Target, a PadR family transcriptional regulator from Methylococcaceae (possibly one domain of it): MTKPTQQKLVTLGDLEKFILLAILNNRNYCYGVEIKNNIKERIDKDISVGALYTTLDRLENKGLVKAELGEATEERGGRAKKYFQVTALGQKTLYASLREVAQMQTNSKPIAI
Starting binder, a nanobody of 126 residues: QVQLVESGGGLVQAGGSLRLSCAASGRTISDFTMGWFRQAPGKEREIVGAILPLGFARYYADSVRGRVTISRDYAQNTVYLQMNSLKPEDTAVYYCAALEDFLYDAALSPENYDYWGQGTQVTVSS

Backbone model:
Amino acid sequence: MTKPTQQKLVTLGDLEKFILLAILNNRNYCYGVEIKNNIKERIDKDISVGALYTTLDRLENKGLVKAELGEATEERGGRAKKYFQVTALGQKTLYASLREVAQMQTNSKPIAI
Amino acid sequence: QVQLVESGGGLVQAGGSLRLSCAASGRTISDFTMGWFRQAPGKEREIVGAILPLGFARYYADSVRGRVTISRDYAQNTVYLQMNSLKPEDTAVYYCAALEDFLYDAALSPENYDYWGQGTQVTVSS
Repeated sequence: MTKPTQQKLVTLGDLEKFILLAILNNRNYCYGVEIKNNIKERIDKDISVGALYTTLDRLENKGLVKAELGEATEERGGRAKKYFQVTALGQKTLYASLREVAQMQTNSKPIAI
Repeated sequence: QVQLVESGGGLVQAGGSLRLSCAASGRTISDFTMGWFRQAPGKEREIVGAILPLGFARYYADSVRGRVTISRDYAQNTVYLQMNSLKPEDTAVYYCAALEDFLYDAALSPENYDYWGQGTQVTVSS
């Protein structure tokens, strides 16, 4: 029996948002090093490898990211690397979160008292 | 119930630049994926690029990557396509399109877009 799919959106932490955006900035297909590089390039933050993969595991457990083994590289040992994609749920969750931030920043008409 | 009107097309020398505009009316474009497509004579319509809602992701086709930039002006409800280093093979009718969706893969296919402009001609002479 499959668990019901939750329609409610979870709250995203700041690093979770940056990682989801970084994956999307790499055509929604990338390896961890590309995520780290994108974040460094865009906002000048050096995310530790440990924090990156801990957060990626959390996102995967939430169903917001999926990870699969990619092609083995020609690097010594020939280890396949995990590649990451943002799921449809992950994109929905990210969009809702960014929309909330945008709405908080919108100038409102003065409220008459 | 979105109307899209492209402008800014014309004749330009190879190596030149053009900025296309897509003015939207009826609804604000902030919640739409906006796409730019082009169609050369005898060819199928192809994606040039797209910008997802709130600008949280952008896509550019390999044939134009590094030469084009998509941007929005929310105050004017307008999307732009800046094209640089133009080549004769960029000659086409350029279309603006809108999709009420936020999924990256949906943005890549013209059949998913609900609203289309009438197009603007870009001609790049050698």

Both chains were numbered sequentially, without an antibody numbering scheme. Every structure and every binding effect below came from computation; nothing was measured at the bench.

The site on the target was built mainly from two helical stretches. One supplied Leu21, Leu24 and Asn25; the other ran from Ala88 through Gln91, Lys92, Tyr95, Leu98 and Arg99 to Ala102. Arg27, Asn28 and Ile111 lay in loops. The surface was therefore mixed: greasy leucines, an exposed tyrosine, and positive charge at Arg27, Lys92 and Arg99.

In the starting model, the binder's CDR1 placed Asp31 by target Tyr95 and Arg99. CDR2 laid Pro53, Leu54 and Phe56 along the second helix, with Tyr59 by Arg27. Framework residues Tyr60, Asp62 and Arg65 also sat near Arg27. CDR3 brought Phe102, Leu103 and Tyr104 to the helices and the Arg27 loop. This design was the first baseline.

## Step 1: Leu54Gly

Leu54, in CDR2, rested against target Tyr95, Leu98 and Arg99. The change to glycine removed its whole side chain.

The modelled interaction got much weaker, and the baseline stayed as it was. The variant could no longer be placed on the target with confidence, so no new contacts could be read. Loss of greasy surface beside Tyr95 and Leu98 was the likely reason.

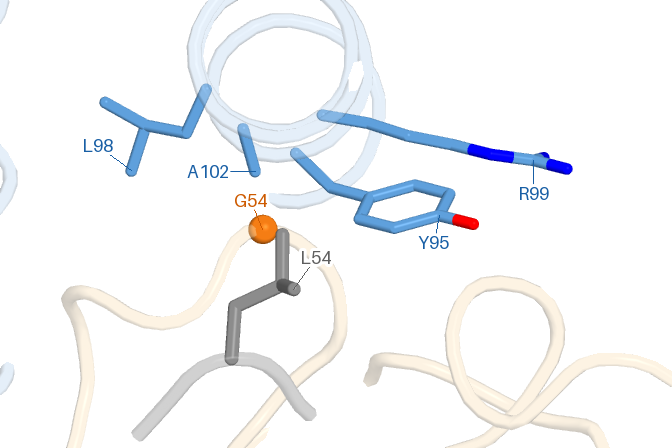
Leu54Gly, with the old side chain in gray, the new residue in orange and target residues Tyr95, Leu98, Arg99 and Ala102 in blue. Throughout, dashed lines are the polar contacts of just the one model drawn; a bond that most other predictions lack is treated as absent in the text.

## Step 2: Leu103Ser

Leu103, in CDR3, touched target Ala88 and Gln91. Serine put a smaller, polar side chain there.

This change came out far behind in the prediction, so Leu103 was kept. Again the predicted placement was too uncertain to give contacts. Serine probably offered too little greasy surface to replace leucine against Ala88.

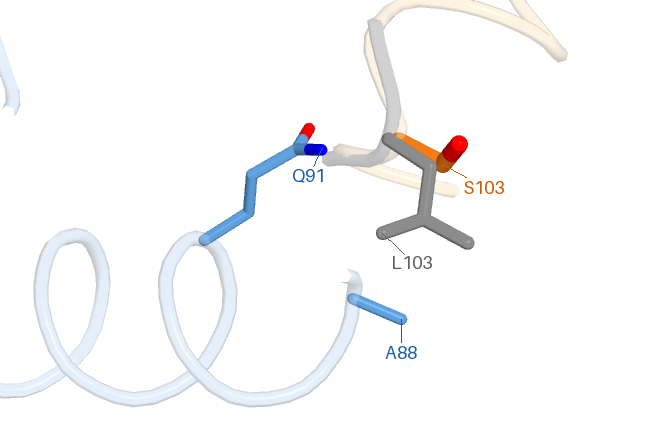
Leu103Ser, laid onto the earlier design's pose, with target residues Ala88 and Gln91.

## Step 3: Asp31Ser, Leu54Tyr and Leu103Ala

Three changes were made together. Asp31 had hydrogen-bonded to target Tyr95 and formed a salt bridge with Arg99; Leu54 lay on Tyr95, Leu98 and Arg99; Leu103 met Ala88 and Gln91.

The set was computed to be strongly unfavorable and was dropped. No reliable interface emerged. Serine carries no charge to pair with Arg99, which may have contributed, but the three effects could not be separated.

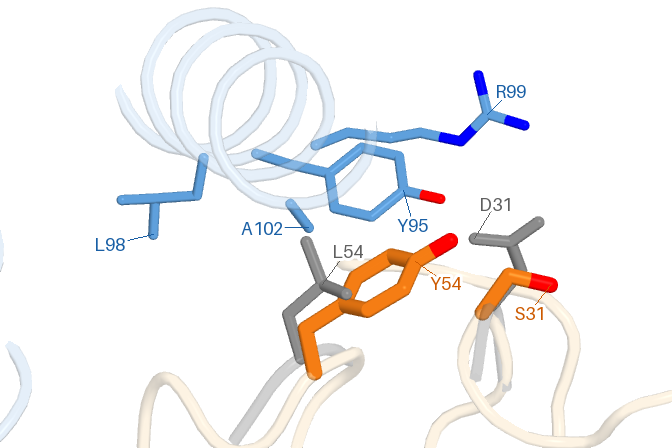
Leu54Tyr and Asp31Ser, laid onto the earlier design's pose, with target residues Tyr95, Leu98, Arg99 and Ala102.

## Step 4: Leu103Pro

Leu103 was changed again, this time to proline, which is greasy but rigid. The leucine's partners were still target Ala88 and Gln91.

The change was expected to hurt badly, and the baseline held. The variant had no dependable position on the target. Proline restricts the backbone, so it may not have suited this part of CDR3.

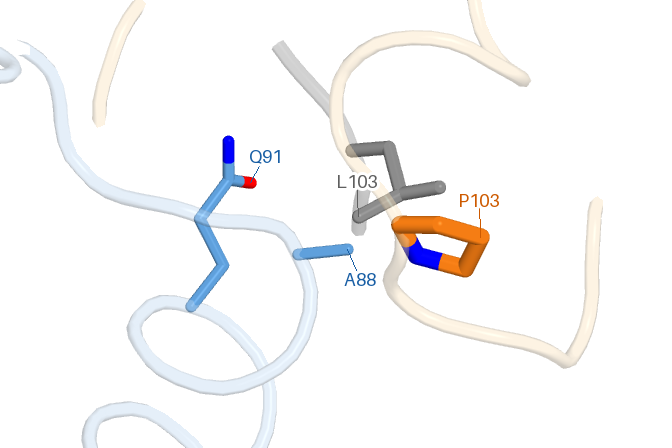
Leu103Pro, with target residues Ala88 and Gln91.

## Step 5: Phe56Tyr

Phe56, in CDR2, lay against target Leu24, Tyr95 and Leu98. Tyrosine kept the aromatic ring and added a hydroxyl group.

The modelled interaction got stronger, and Tyr56 was carried into the new baseline. It kept all three contacts and added Leu94. The ring probably preserved the greasy contact while the hydroxyl tolerated the more polar surroundings.

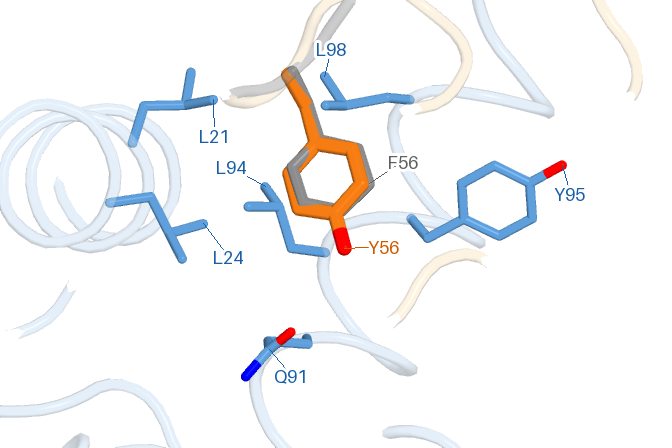
Phe56Tyr, with target residues Leu21, Leu24, Gln91, Leu94, Tyr95 and Leu98.

## Step 6: Tyr56Lys, Phe102Tyr and Tyr104His

Tyr56 touched target Leu24, Leu94, Tyr95 and Leu98. In CDR3, Phe102 lay on Lys92 and Tyr95, while Tyr104 met Leu24, Arg27 and Asn28 and hydrogen-bonded to Gln91 through its backbone. All three were changed at once.

The combination fell far behind the baseline in the prediction and was not kept. Its position on the target was unresolved. Lysine would have brought a charge among leucines, a plausible source of trouble, though the blame could not be assigned.

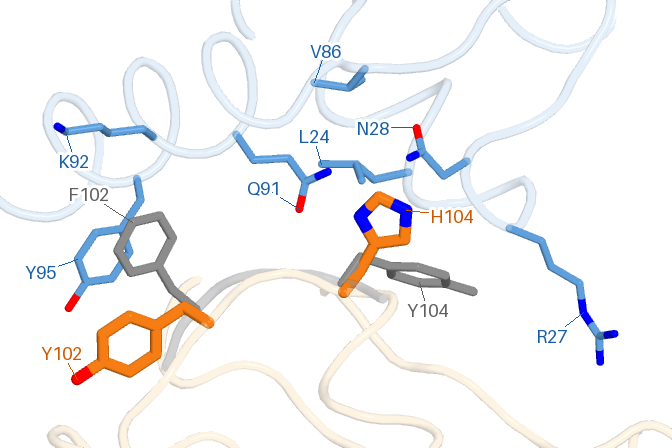
Phe102Tyr and Tyr104His, laid onto the earlier design's pose, with target residues Leu24, Arg27, Asn28, Val86, Gln91, Lys92 and Tyr95.

## Step 7: Tyr56Phe, Leu103Asp and Tyr104Asp

Here Tyr56 went back to phenylalanine, while Leu103, beside target Ala88 and Gln91, and Tyr104, beside Leu24, Arg27 and Asn28, both became aspartate.

Together the changes were computed to be highly unfavorable, leaving the baseline untouched. No trustworthy contacts resulted. Phe56 had already been accommodated in the starting design, so suspicion fell more on the two small, charged residues replacing greasy contact, without proof of either one's share.

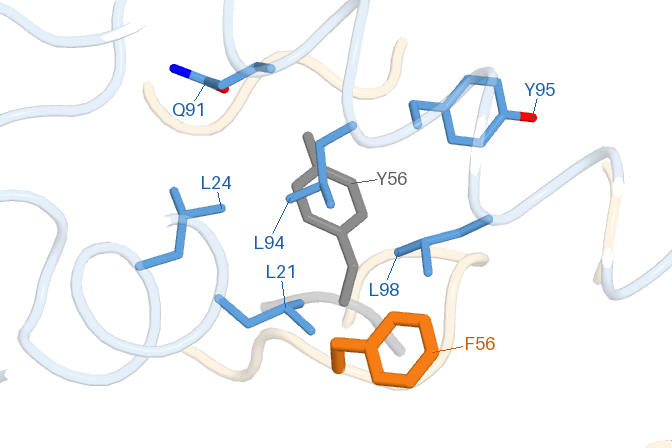
Tyr56Phe, laid onto the earlier design's pose, with target residues Leu21, Leu24, Gln91, Leu94, Tyr95 and Leu98.

## Step 8: Phe102Ala

Phe102 lay on target Lys92 and Tyr95. Alanine cut the side chain back to a single methyl group.

The prediction barely moved, and the baseline kept Phe102. Ala102 held no steady contact with the target, while Tyr56 gained one with Gln91. The phenylalanine ring had apparently contributed little on balance.

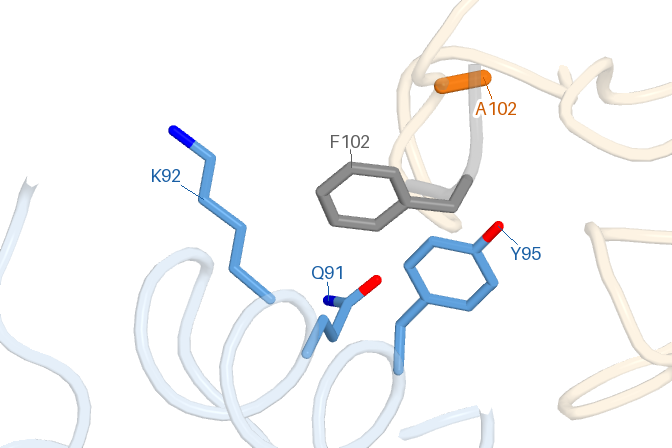
Phe102Ala, with target residues Gln91, Lys92 and Tyr95.

## Step 9: Tyr104Gln

Tyr104 touched target Leu24, Arg27 and Asn28, with its backbone bonded to Gln91. Glutamine was polar like tyrosine's hydroxyl, but had no ring.

The change was expected to hurt severely, so Tyr104 remained. The predicted complex lost its definition. Without an aromatic ring, the side chain probably covered Leu24 and Arg27 poorly.

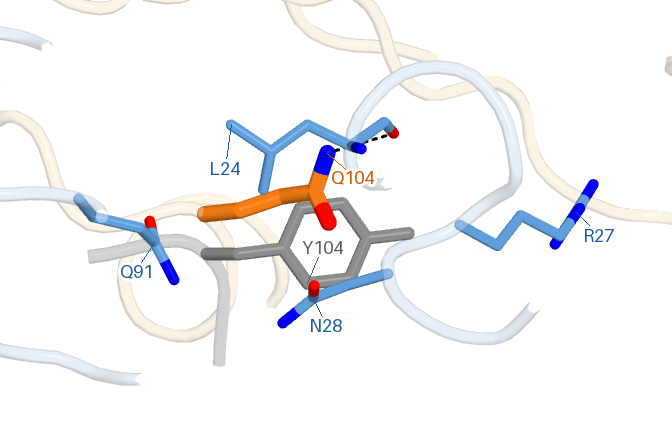
Tyr104Gln, with target residues Leu24, Arg27, Asn28 and Gln91.

## Step 10: Tyr104Leu

The same tyrosine, with the same target neighbors, was changed to leucine: greasy, but neither aromatic nor polar.

The modelled interaction again became much weaker, and the change was discarded. No confident set of contacts was found. Greasiness alone seemingly did not replace tyrosine's combination of ring and hydroxyl.

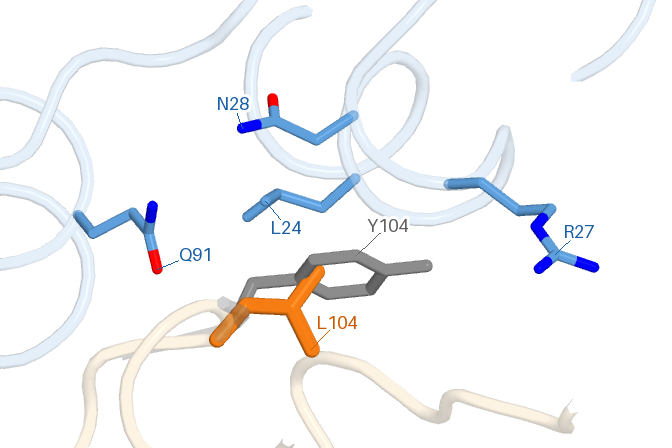
Tyr104Leu, with target residues Leu24, Arg27, Asn28 and Gln91.

## Step 11: Phe102Ile

Phe102, still on target Lys92 and Tyr95, was changed to isoleucine, a smaller, branched, greasy residue.

This one came out ahead in the prediction, and Ile102 joined Tyr56 in the new baseline. Ile102 kept both contacts. Nearby, Leu103 gained Lys92 and Tyr56 let go of Tyr95. The more compact side chain may simply have fitted better.

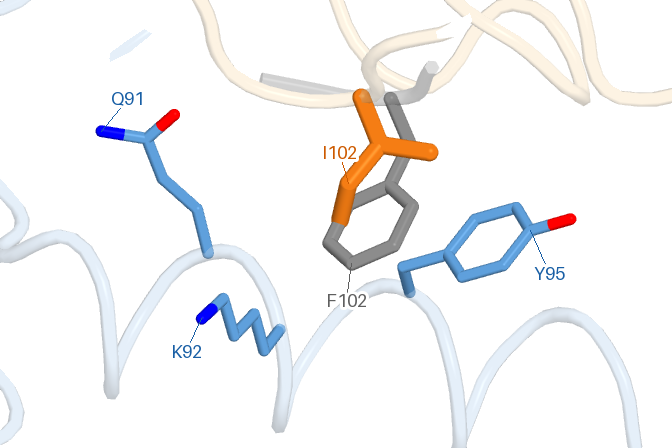
Phe102Ile, with target residues Gln91, Lys92 and Tyr95.

## Step 12: Asp31Trp, Leu54Ala and Tyr59Lys

Asp31 was bonded to target Tyr95 and paired with Arg99; Leu54 covered Tyr95, Leu98 and Arg99; Tyr59, in CDR2, lay on Arg27. All three were replaced together.

The trio was computed to be strongly unfavorable and went no further. The binder's placement became unreliable. Replacing aspartate gave up a negative charge near Arg99, one possible factor among three.

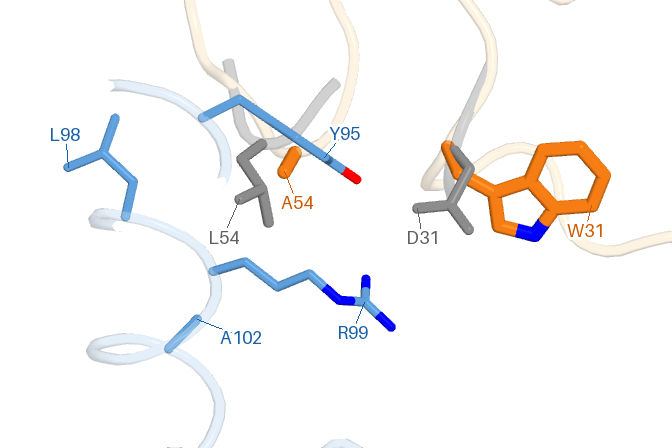
Asp31Trp and Leu54Ala, laid onto the earlier design's pose, with target residues Tyr95, Leu98, Arg99 and Ala102.

## Step 13: Ile102Pro

Ile102 touched target Lys92 and Tyr95. Proline was put in its place.

The modelled interaction weakened greatly, and Ile102 stayed. Pro102 still reached Tyr95 but lost Lys92. Since alanine had been tolerated here, proline's rigidity was a likelier culprit than lost size.

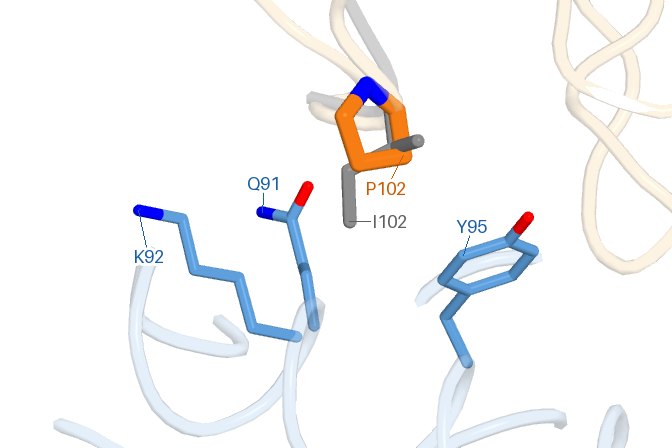
Ile102Pro, with target residues Gln91, Lys92 and Tyr95.

## Step 14: Arg58Thr

Arg58, in CDR2, had no steady contact with the target. Threonine removed its positive charge and much of its length.

The predicted binding was essentially unchanged, and the baseline kept Arg58. Thr58 made no steady contact either, which fitted the flat result.

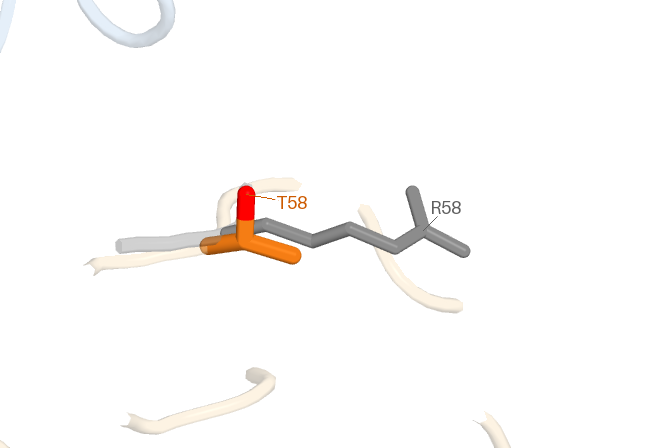
Arg58Thr, with no target residue close enough to be drawn.

## Step 15: Pro53Val

Pro53, in CDR2, lay against target Tyr95. Valine was similar in size but less rigid.

The change came out behind in the prediction, and Pro53 was retained. Val53 still touched Tyr95, but Asp31 lost both its hydrogen bond to Tyr95 and its salt bridge with Arg99. Framework residue Tyr74 picked up target Ala112. The lost charge pairing may explain the drop.

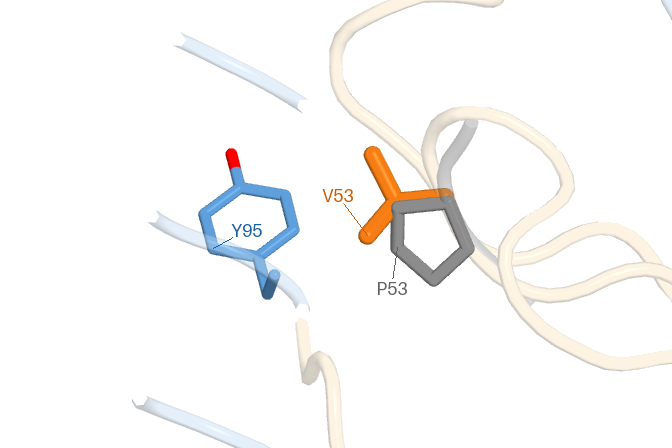
Pro53Val, with target residue Tyr95.

## Step 16: Tyr59Lys

Tyr59, which lay on target Arg27, was changed to lysine, this time alone.

The effect was expected to be strongly harmful, and Tyr59 was kept. No settled interface was predicted. Lysine would have set one positive charge near another, a simple reason for repulsion.

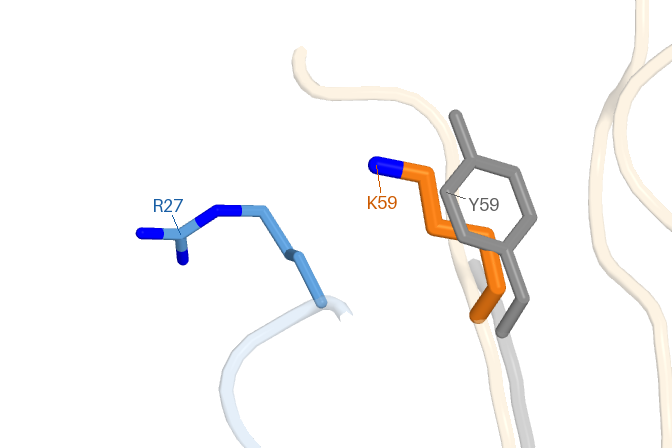
Tyr59Lys, with target residue Arg27.

## Step 17: Ala57Met

Ala57, in CDR2, made only marginal contact with target Leu24. Methionine was much longer.

The modelled interaction became far weaker, so Ala57 remained. Met57 did touch Leu24 and Asn25, and Tyr56 gained Leu98, but Asp31 lost its salt bridge with Arg99 and Tyr104 lost Leu24. The added bulk probably disturbed neighboring contacts.

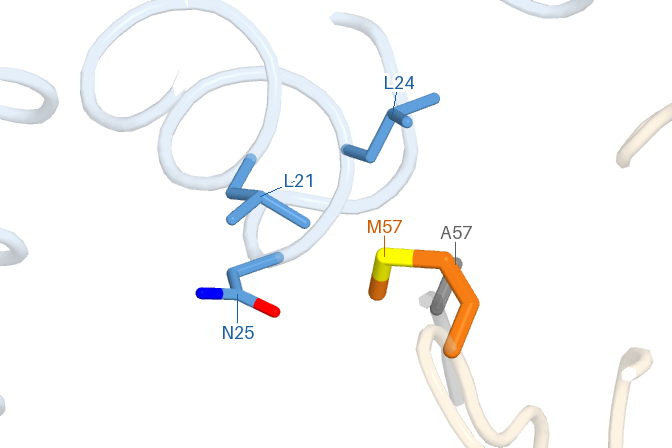
Ala57Met, with target residues Leu21, Leu24 and Asn25.

## Step 18: Tyr56Phe, Ala57Val and Asp105Glu

Tyr56 touched target Leu24 and Leu94 and hydrogen-bonded to Gln91. Ala57 grazed Leu24, and Asp105, in CDR3, had no steady partner. The three were changed together.

The set was computed to be favorable, and all three changes entered the baseline. The binder shifted on the target. Phe56 now lay on Leu21 and Leu98, with its backbone bonded to Asn25; Val57 met Leu24; Glu105 hydrogen-bonded to Asn28 and Gln91. Arg58 gained a backbone bond to Asn25. Glutamate's extra length may have helped it reach, but the gain belonged to the set.

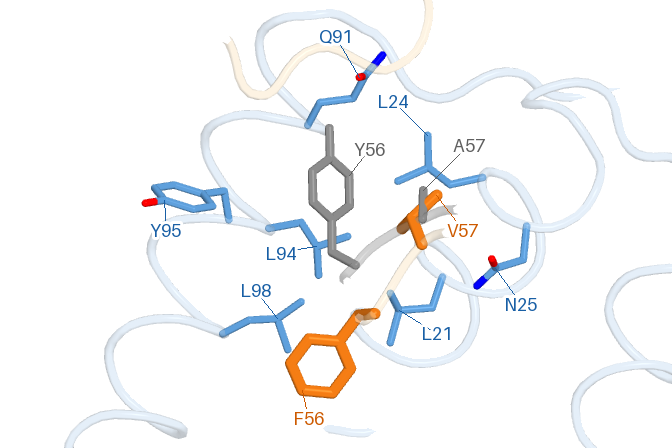
Tyr56Phe and Ala57Val, with target residues Leu21, Leu24, Asn25, Gln91, Leu94, Tyr95 and Leu98.

## The best design

The design from step 18 was the best overall, and was predicted to bind far better than the starting one. It differed from the start by Ala57Val, Phe102Ile and Asp105Glu; position 56 had returned to phenylalanine.

Best design: QVQLVESGGGLVQAGGSLRLSCAASGRTISDFTMGWFRQAPGKEREIVGAILPLGFVRYYADSVRGRVTISRDYAQNTVYLQMNSLKPEDTAVYYCAALEDILYEAALSPENYDYWGQGTQVTVSS

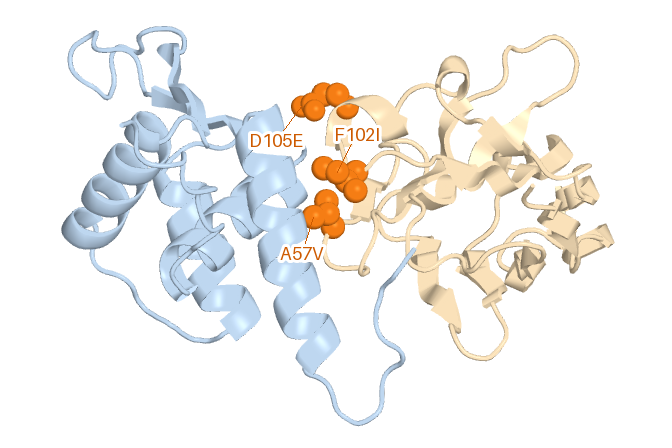
The whole final complex, with the target in pale blue, the binder in pale orange and the side chains that differ from the start as orange spheres.

## What this target wants from a binder

The predictions favored greasy side chains over the helices. Leu54 suited Tyr95 and Leu98, and glycine there was costly. Leu103 suited Ala88 and Gln91; serine and proline each failed alone. Position 56 favored an aromatic residue: tyrosine beat phenylalanine at first, yet phenylalanine returned within a successful set, so the choice seemed to depend on its surroundings.

Around Arg27, the predictions favored tyrosine at 59 and 104. Lysine failed at 59, as did glutamine and leucine at 104. Position 102 accepted alanine and gained from isoleucine, but not from proline. Position 57 had little room for methionine; valine appeared in the best design, as did Glu105, though neither was tested alone.

Pro53 was favored over valine. Asp31 remains an open question: its contacts vanished in two weaker variants, but they were also missing from the best design's predicted interface. Arg58 could lose its side chain without penalty when tested, and its later contact came through the backbone.

For this site, then, the predictions favor compact greasy residues on the helices, tyrosines by Arg27, and avoiding added positive charge there or proline at 102 and 103.